Student: The target is the catalytic subunit of molybdopterin synthase from Haemophilus ducreyi: MQQSVIEVQQAPFDQHAIYQWLSEPHSVGATTIFVGKVREMNLGDNVSGLYLEHYPAMTKKALQEIVNQARQRWELQRIAVIHRIGQLHTGDEIVLVGVSSAHRGDAYLANEFIMDYLKTKAPFWKRETTAEGERWIESRESDEQQLEKWR

The starting design is an 89-residue minibinder: SEEEEREAAEVDLRRAKAEAQELLDDLENGRGIDNVAKIRTRLKHFFMFLKKYDLDIDDRKQLKDLAYSALNKYKEIKGLSDGDTAELQ

Here is the predicted structure of the unmutated complex.
Amino acid sequence: MQQSVIEVQQAPFDQHAIYQWLSEPHSVGATTIFVGKVREMNLGDNVSGLYLEHYPAMTKKALQEIVNQARQRWELQRIAVIHRIGQLHTGDEIVLVGVSSAHRGDAYLANEFIMDYLKTKAPFWKRETTAEGERWIESRESDEQQLEKWR
Amino acid sequence: SEEEEREAAEVDLRRAKAEAQELLDDLENGRGIDNVAKIRTRLKHFFMFLKKYDLDIDDRKQLKDLAYSALNKYKEIKGLSDGDTAELQ
């Protein structure tokens, strides 16, 4: 049975519990997990904080659509997409994308696909706190270009 | 649940309309006009909202009118062409 978990939350997530859930079916032969974090250095500046806002329903709808597209392309077991919102600090985890499947190729490709689309299609507002003040972060053209490989 | 999803979407929509009105008011009064990244990010999200949701006709019209009014005011203030802002839509 294919199962997906999509959560947008303020609270930290438990990577170990998510891994156990992703890997629990005996049909799983491979599990991939990507975790994004707030880096101390970004674009040459020290980053002390990252504030994330979103439209909850629009975000969940966008993430569900991405997961549905991934399942149309690959045969996957379980998928977890957990994204944090609110005030984060340097070193905090931001996002987890986990994919399990029978074979490692599908798990790798689907995880990359989901991350590439998430970076451009999920409507997060990001504001970094640096020594020079707060700055808004836009999605990059390079992020949009990554989607071309999935056509 | 389906009802919870509908309620969340309604909250999103009310917030988006309020934020679009706030942006328009700010631009009309010369507030925050130098924060280009913030303006562009908000506009992108309003138009993404219009593309992604099957809104009822009144809600769509309200958000659309506000979003385009804010976009047009932004273009006026910065002397931008339609081509300069095409990616926001």

How does it sit on the target?

Tutor: Every structure and outcome we discuss is computed rather than measured. On the binder's first helix, Asp12 hydrogen-bonds to the backbone of target Ala57 and Met58, Arg15 pairs with target Glu53, and Ala16 and Glu19 meet target Tyr55. The second helix lies across target Met58, Pro123, Trp125 and Trp136, with salt bridges to target Glu65 and Glu138. This design is our first template, the best binder so far, on which mutations are made.

Student: Is Ala9 to Tyr with Arg40 to Glu likely to harm binding?

Tutor: Yes, likely harmful. Ala9 only grazes target Ala57, while Arg40 pairs with target Glu138, which a glutamate might repel. The mutant cannot be placed reliably, so the cause is uncertain.

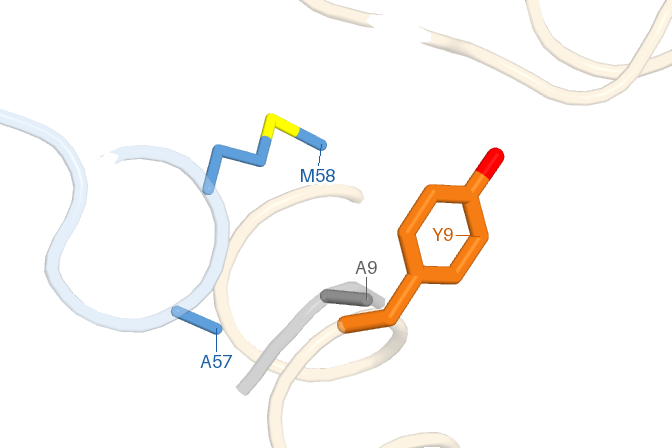
Ala9 to Tyr near target Ala57 and Met58, with the old side chain gray, the new one orange and target residues blue. Each close-up shows one of several predicted models, with close polar atoms joined by dashes; only those that persist from model to model count as bonds in the text.

Student: I only have budget for mutants that improve binding. Does Glu87 to Phe qualify?

Tutor: It doesn't; predicted binding is flat. This position is on the fourth helix, where neither side chain keeps hold of the target.

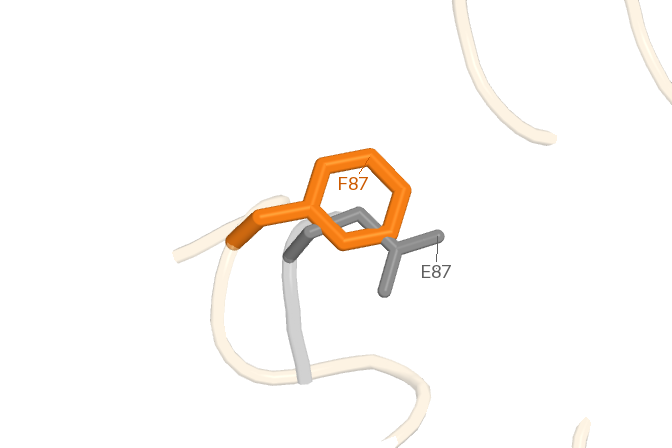
Glu87 to Phe, with no target residue close enough to draw.

Student: Is Ala16 to Met tolerated without loss of affinity?

Tutor: Yes, and predicted affinity even improves. Alanine touches only target Tyr55, whereas methionine also reaches target Met58, probably filling hydrophobic space between them. This mutant becomes the template.

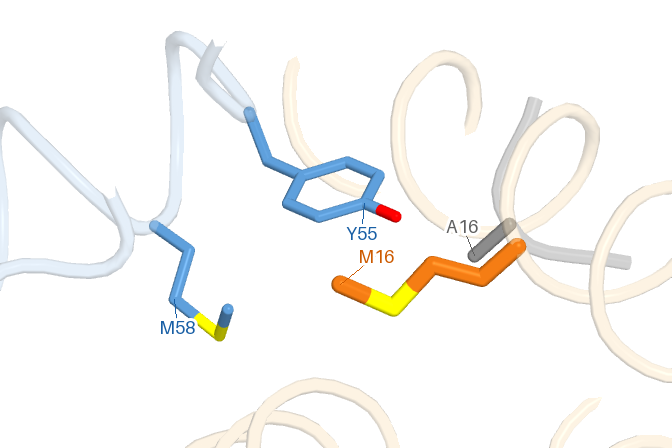
Ala16 to Met beside target Tyr55 and Met58.

Student: Is binding lower or higher after Ala37 to Lys, Met48 to Ile and Tyr53 to Gln?

Tutor: Far lower, by prediction. In the template, Ala37 rests on target Trp136 and Glu138, Met48 on target Lys121, and the loop residue Tyr53 on target Met58 and Lys61. Several packing sites may suffer at once, but there is no trustworthy arrangement to inspect.

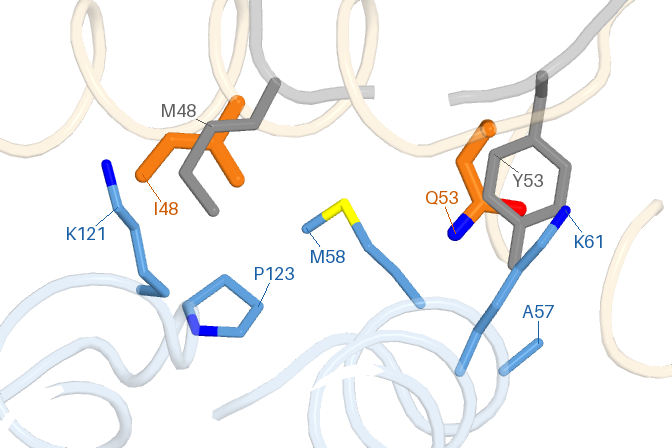
Tyr53 to Gln and Met48 to Ile near target Met58, Lys61 and Lys121.

Student: In the model, does Met16 to Leu tighten or loosen the complex?

Tutor: It loosens the modelled complex. Leucine keeps target Tyr55 but loses target Met58, suggesting that the shorter, branched side chain lacks the reach.

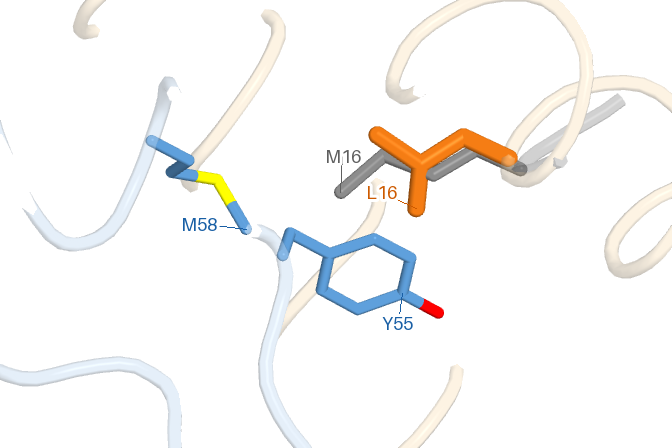
Met16 to Leu beside target Tyr55 and Met58.

Student: Are Asp12 to Val, Arg40 to Asn and Thr41 to Phe together likely to be harmful?

Tutor: Yes, likely very harmful, and no dependable complex emerges. Valine cannot make Asp12's hydrogen bonds, asparagine lacks the charge that pairs with target Glu138, and phenylalanine may crowd target Trp125. Their effects can't be separated.

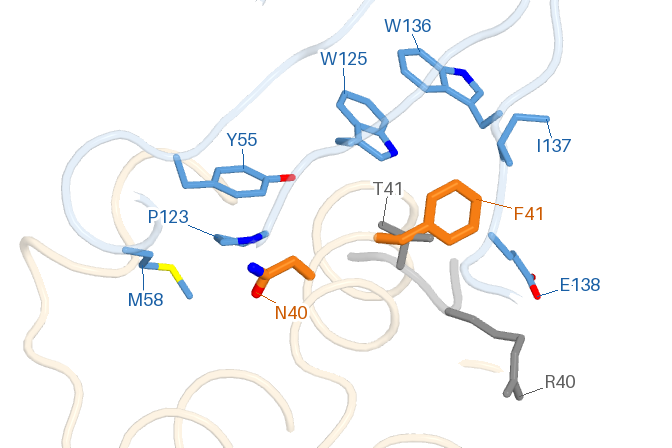
Thr41 to Phe and Arg40 to Asn near target Trp125, Trp136 and Glu138.

Student: Does Met16 to Leu with Arg42 to Phe and Lys52 to Phe qualify for my budget?

Tutor: It doesn't; predicted binding goes down. On the second helix, Phe42 lies against target Trp125 as arginine does, and Phe52 trades a salt bridge with target Glu65 for broader packing. Leu16 again misses target Met58 and is the natural suspect, since it hurts alone.

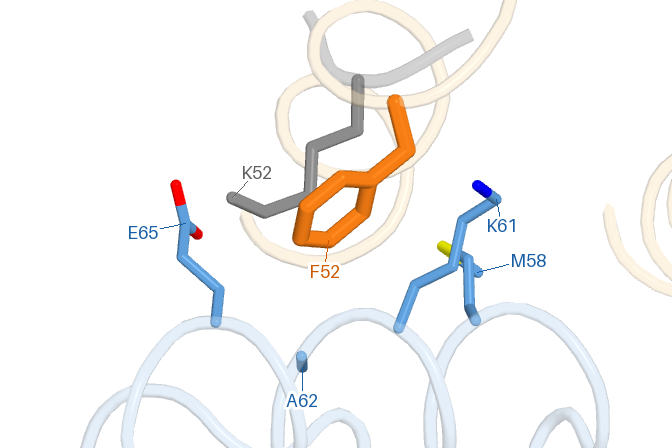
Lys52 to Phe near target Lys61, Ala62 and Glu65.

Student: Is Asn35 to Met with Arg40 to Tyr tolerated?

Tutor: Yes, with predicted affinity about unchanged. Met35, in a loop, settles against target Trp136, while Tyr40 gives up the salt bridge to target Glu138. Gain and loss may cancel, and the template stays.

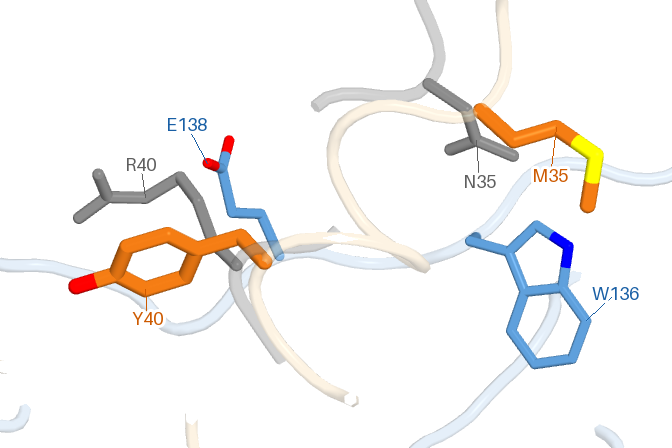
Asn35 to Met and Arg40 to Tyr near target Trp136 and Glu138.

Student: Is binding lower or higher after Ala8 to Glu, Met16 to Leu and Met48 to Gln?

Tutor: Predicted to be far lower, with no clear binding mode. Leu16 alone costs less, so the others probably contribute. Glu8 adds charge where alanine brushes target Ala57, and Gln48 makes a hydrophobic packing position polar.

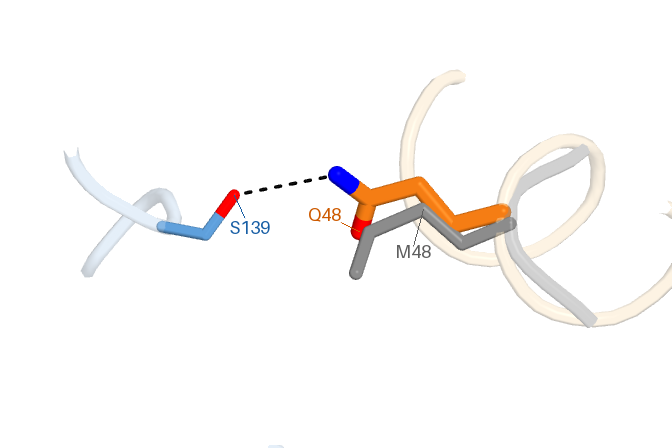
Met48 to Gln near target Ser139, with the old binder laid onto the new pose.

Student: Does His45 to Glu tighten or loosen the complex?

Tutor: It greatly loosens the modelled complex, leaving the binder's placement uncertain. His45 nestles among target Tyr55, Pro123 and Trp125, where burying a negative charge is probably costly.

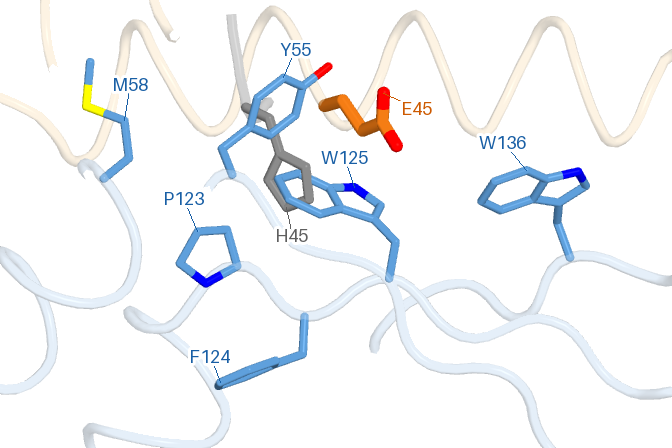
His45 to Glu among target Tyr55, Pro123 and Trp125.

Student: Is Arg42 to Ala likely to harm binding?

Tutor: Yes, likely harmful. Arginine's long side chain lies against target Trp125, and alanine falls short, presumably leaving that ring less covered.

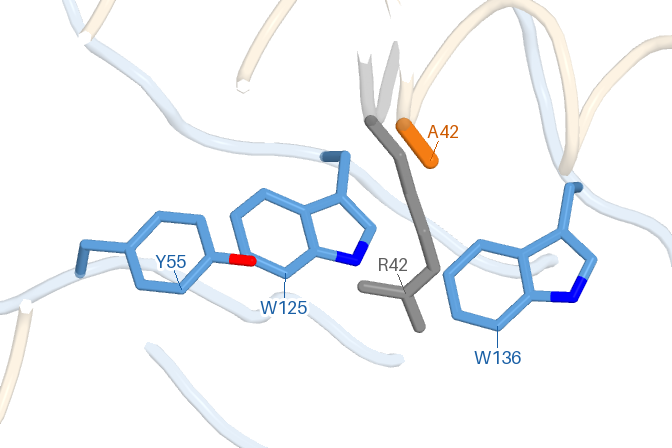
Arg42 to Ala near target Tyr55, Trp125 and Trp136.

Student: Does Ala37 to Val with Arg42 to Val earn a place in my budget?

Tutor: It doesn't; expected binding is flat. Val37 adds a contact with target Ile137, and Val42 still touches target Trp125. That suggests position 42 needs packing more than charge.

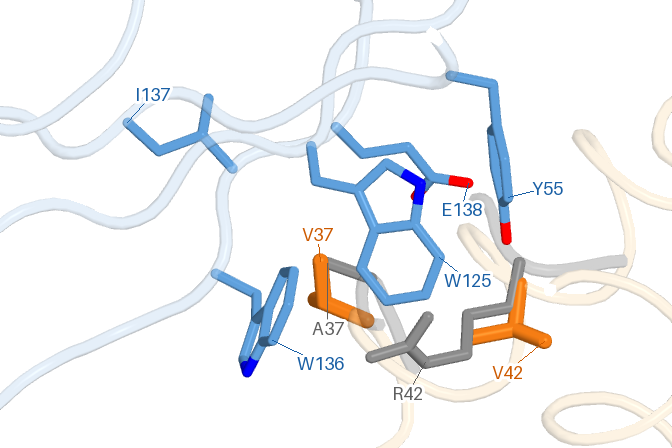
Ala37 to Val and Arg42 to Val near target Trp125, Trp136 and Ile137.

Student: Is Glu19 to Tyr tolerated without loss of affinity?

Tutor: No, much predicted affinity is lost. Tyrosine gains a hydrogen bond to target Glu53 and packing on target Trp125, but drops the hydrogen bond to target Tyr55. Binder Arg15, Met16 and Thr41 also lose contacts, so the ring may be displacing its neighbours.

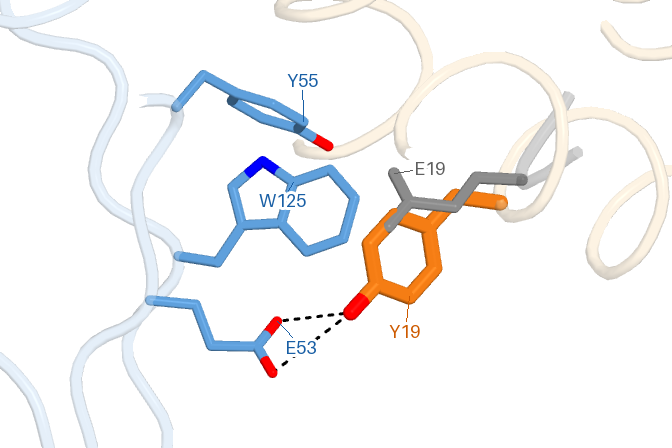
Glu19 to Tyr near target Glu53, Tyr55 and Trp125.

Student: Is binding lower or higher after Asp12 to Met and Ala37 to Tyr?

Tutor: Much lower in the prediction, with no convincing fit. Methionine cannot replace Asp12's hydrogen bonds to the target backbone, and tyrosine may be too large beside target Trp136. Either could be responsible.

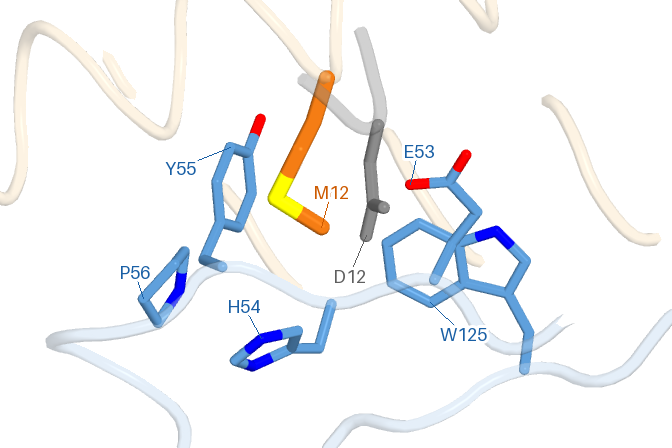
Asp12 to Met near target His54, Tyr55 and Pro56, with the old binder laid onto the new pose.

Student: Does Met16 to Tyr tighten or loosen the complex?

Tutor: It loosens the computed complex sharply. Tyrosine still touches target Tyr55 and Met58, so those contacts don't explain the loss. Perhaps the site needs both reach and flexibility, which alanine, leucine and tyrosine don't combine.

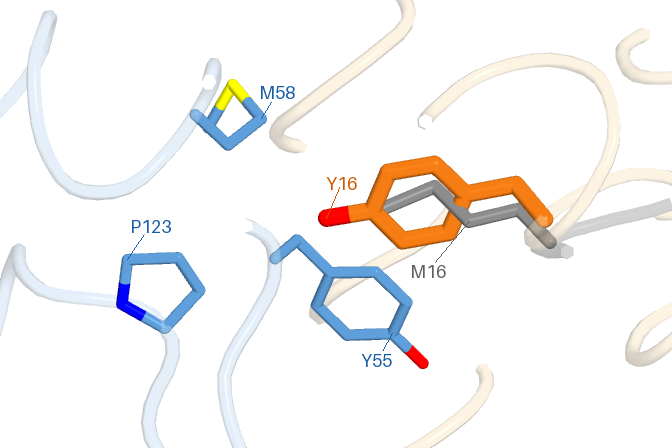
Met16 to Tyr near target Tyr55, Met58 and Pro123.

Student: Is Arg42 to Phe with Lys52 to Phe likely to be harmful?

Tutor: No, likely neutral, so the template stays. Phe42 meets target Trp125 and Trp136, and Phe52 covers target Met58, Lys61 and Ala62 but loses its salt bridge. This supports blaming Leu16 when it accompanies the same pair.

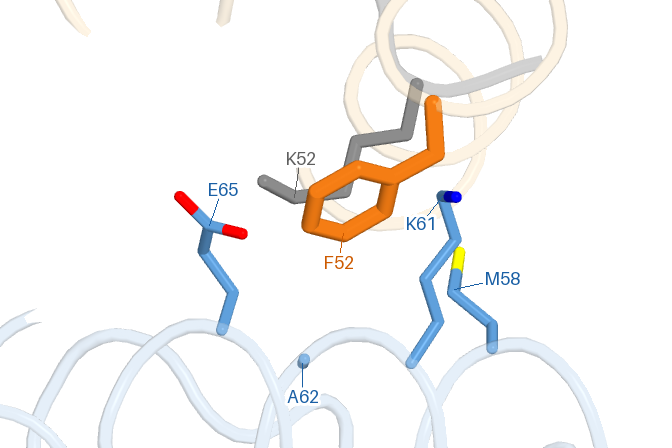
Lys52 to Phe near target Met58, Lys61 and Ala62.

Student: Does Arg42 to Phe with Tyr53 to Phe and Gln62 to Glu qualify for my budget?

Tutor: It qualifies; predicted binding goes up. Phe42 keeps target Trp125. Phe53 packs against target Ala57 instead of hydrogen-bonding to it, and retains target Met58 and Lys61. Glu62, on the third helix, makes no lasting contact. Better hydrophobic packing is plausible, but no single mutation can take the credit. All three join Met16 in the template.

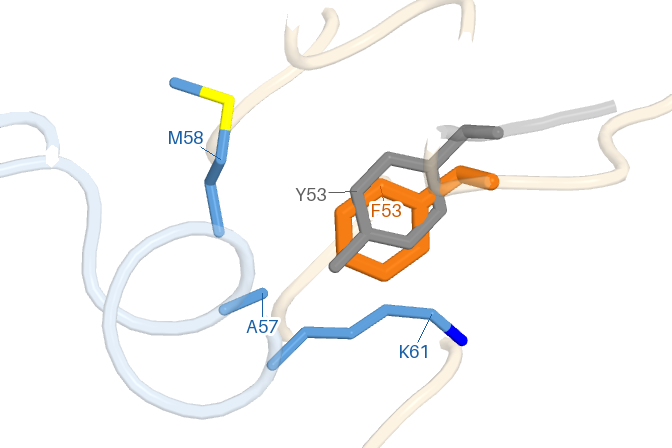
Tyr53 to Phe beside target Ala57, Met58 and Lys61.

Student: Are Arg15 to Phe, His45 to Phe and Lys52 to His tolerated together?

Tutor: Probably not; the prediction leans toward lost affinity. Phe45 keeps histidine's packing partners, but Phe15 loses the salt bridge to target Glu53 and the hydrogen bond to target His54's backbone. His52 lets go of target Ala62 and Glu65. Those losses may be the cost.

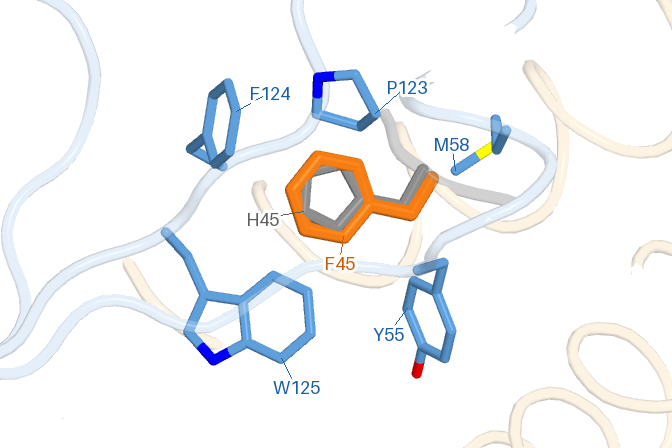
His45 to Phe among target Tyr55, Met58, Pro123 and Trp125.

Student: Is binding lower or higher after Gly32 to Asp and Lys52 to Met?

Tutor: Higher, by prediction, so both enter the template. Met52 gives up the salt bridge to target Glu65 but adds target Met58 to its contacts with Lys61 and Ala62. A flexible hydrophobic chain may suit that patch. Asp32, in a loop, has no stable target contact, though an indirect contribution remains possible.

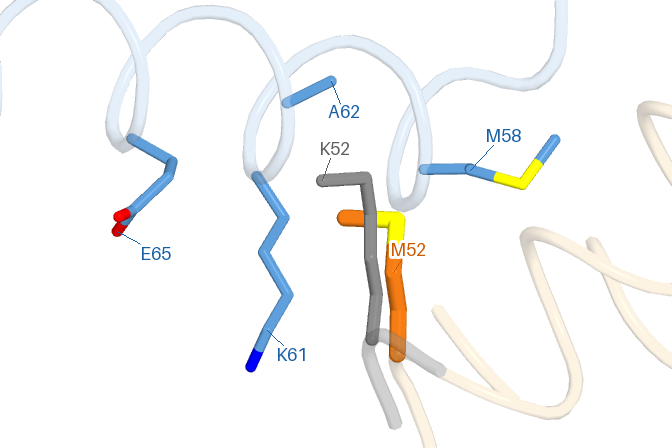
Lys52 to Met near target Met58, Lys61, Ala62 and Glu65.

Student: Which design is best overall?

Tutor: The one carrying Met16, Asp32, Phe42, Met52, Phe53 and Glu62. It has a confidently modelled interface and is predicted to bind far better than the start: SEEEEREAAEVDLRRMKAEAQELLDDLENGRDIDNVAKIRTFLKHFFMFLKMFDLDIDDRKELKDLAYSALNKYKEIKGLSDGDTAELQ

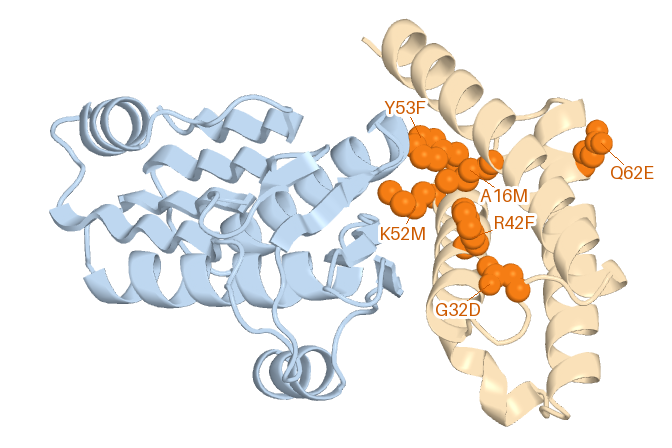
The final complex, with the target pale blue, the binder pale orange and side chains that differ from the start as orange spheres.

Student: So what does this target want from a binder?

Tutor: The predictions favor hydrophobic cover over target Tyr55, Met58 and Trp125. On the binder, that means methionine at 16, the one gain traced to a single mutation, and a side chain at 42 large enough to reach the tryptophan. Met52 and Phe53 fit the same picture, although each arrives alongside other mutations.

They also favor keeping His45 at the centre and Glu19 bonded to target Tyr55. Asp12, Arg15 and Met48 look worth keeping too, on the weaker evidence of combined mutations. They disfavor a negative charge at 45, tyrosine at 16 or 19, leucine at 16 and alanine at 42.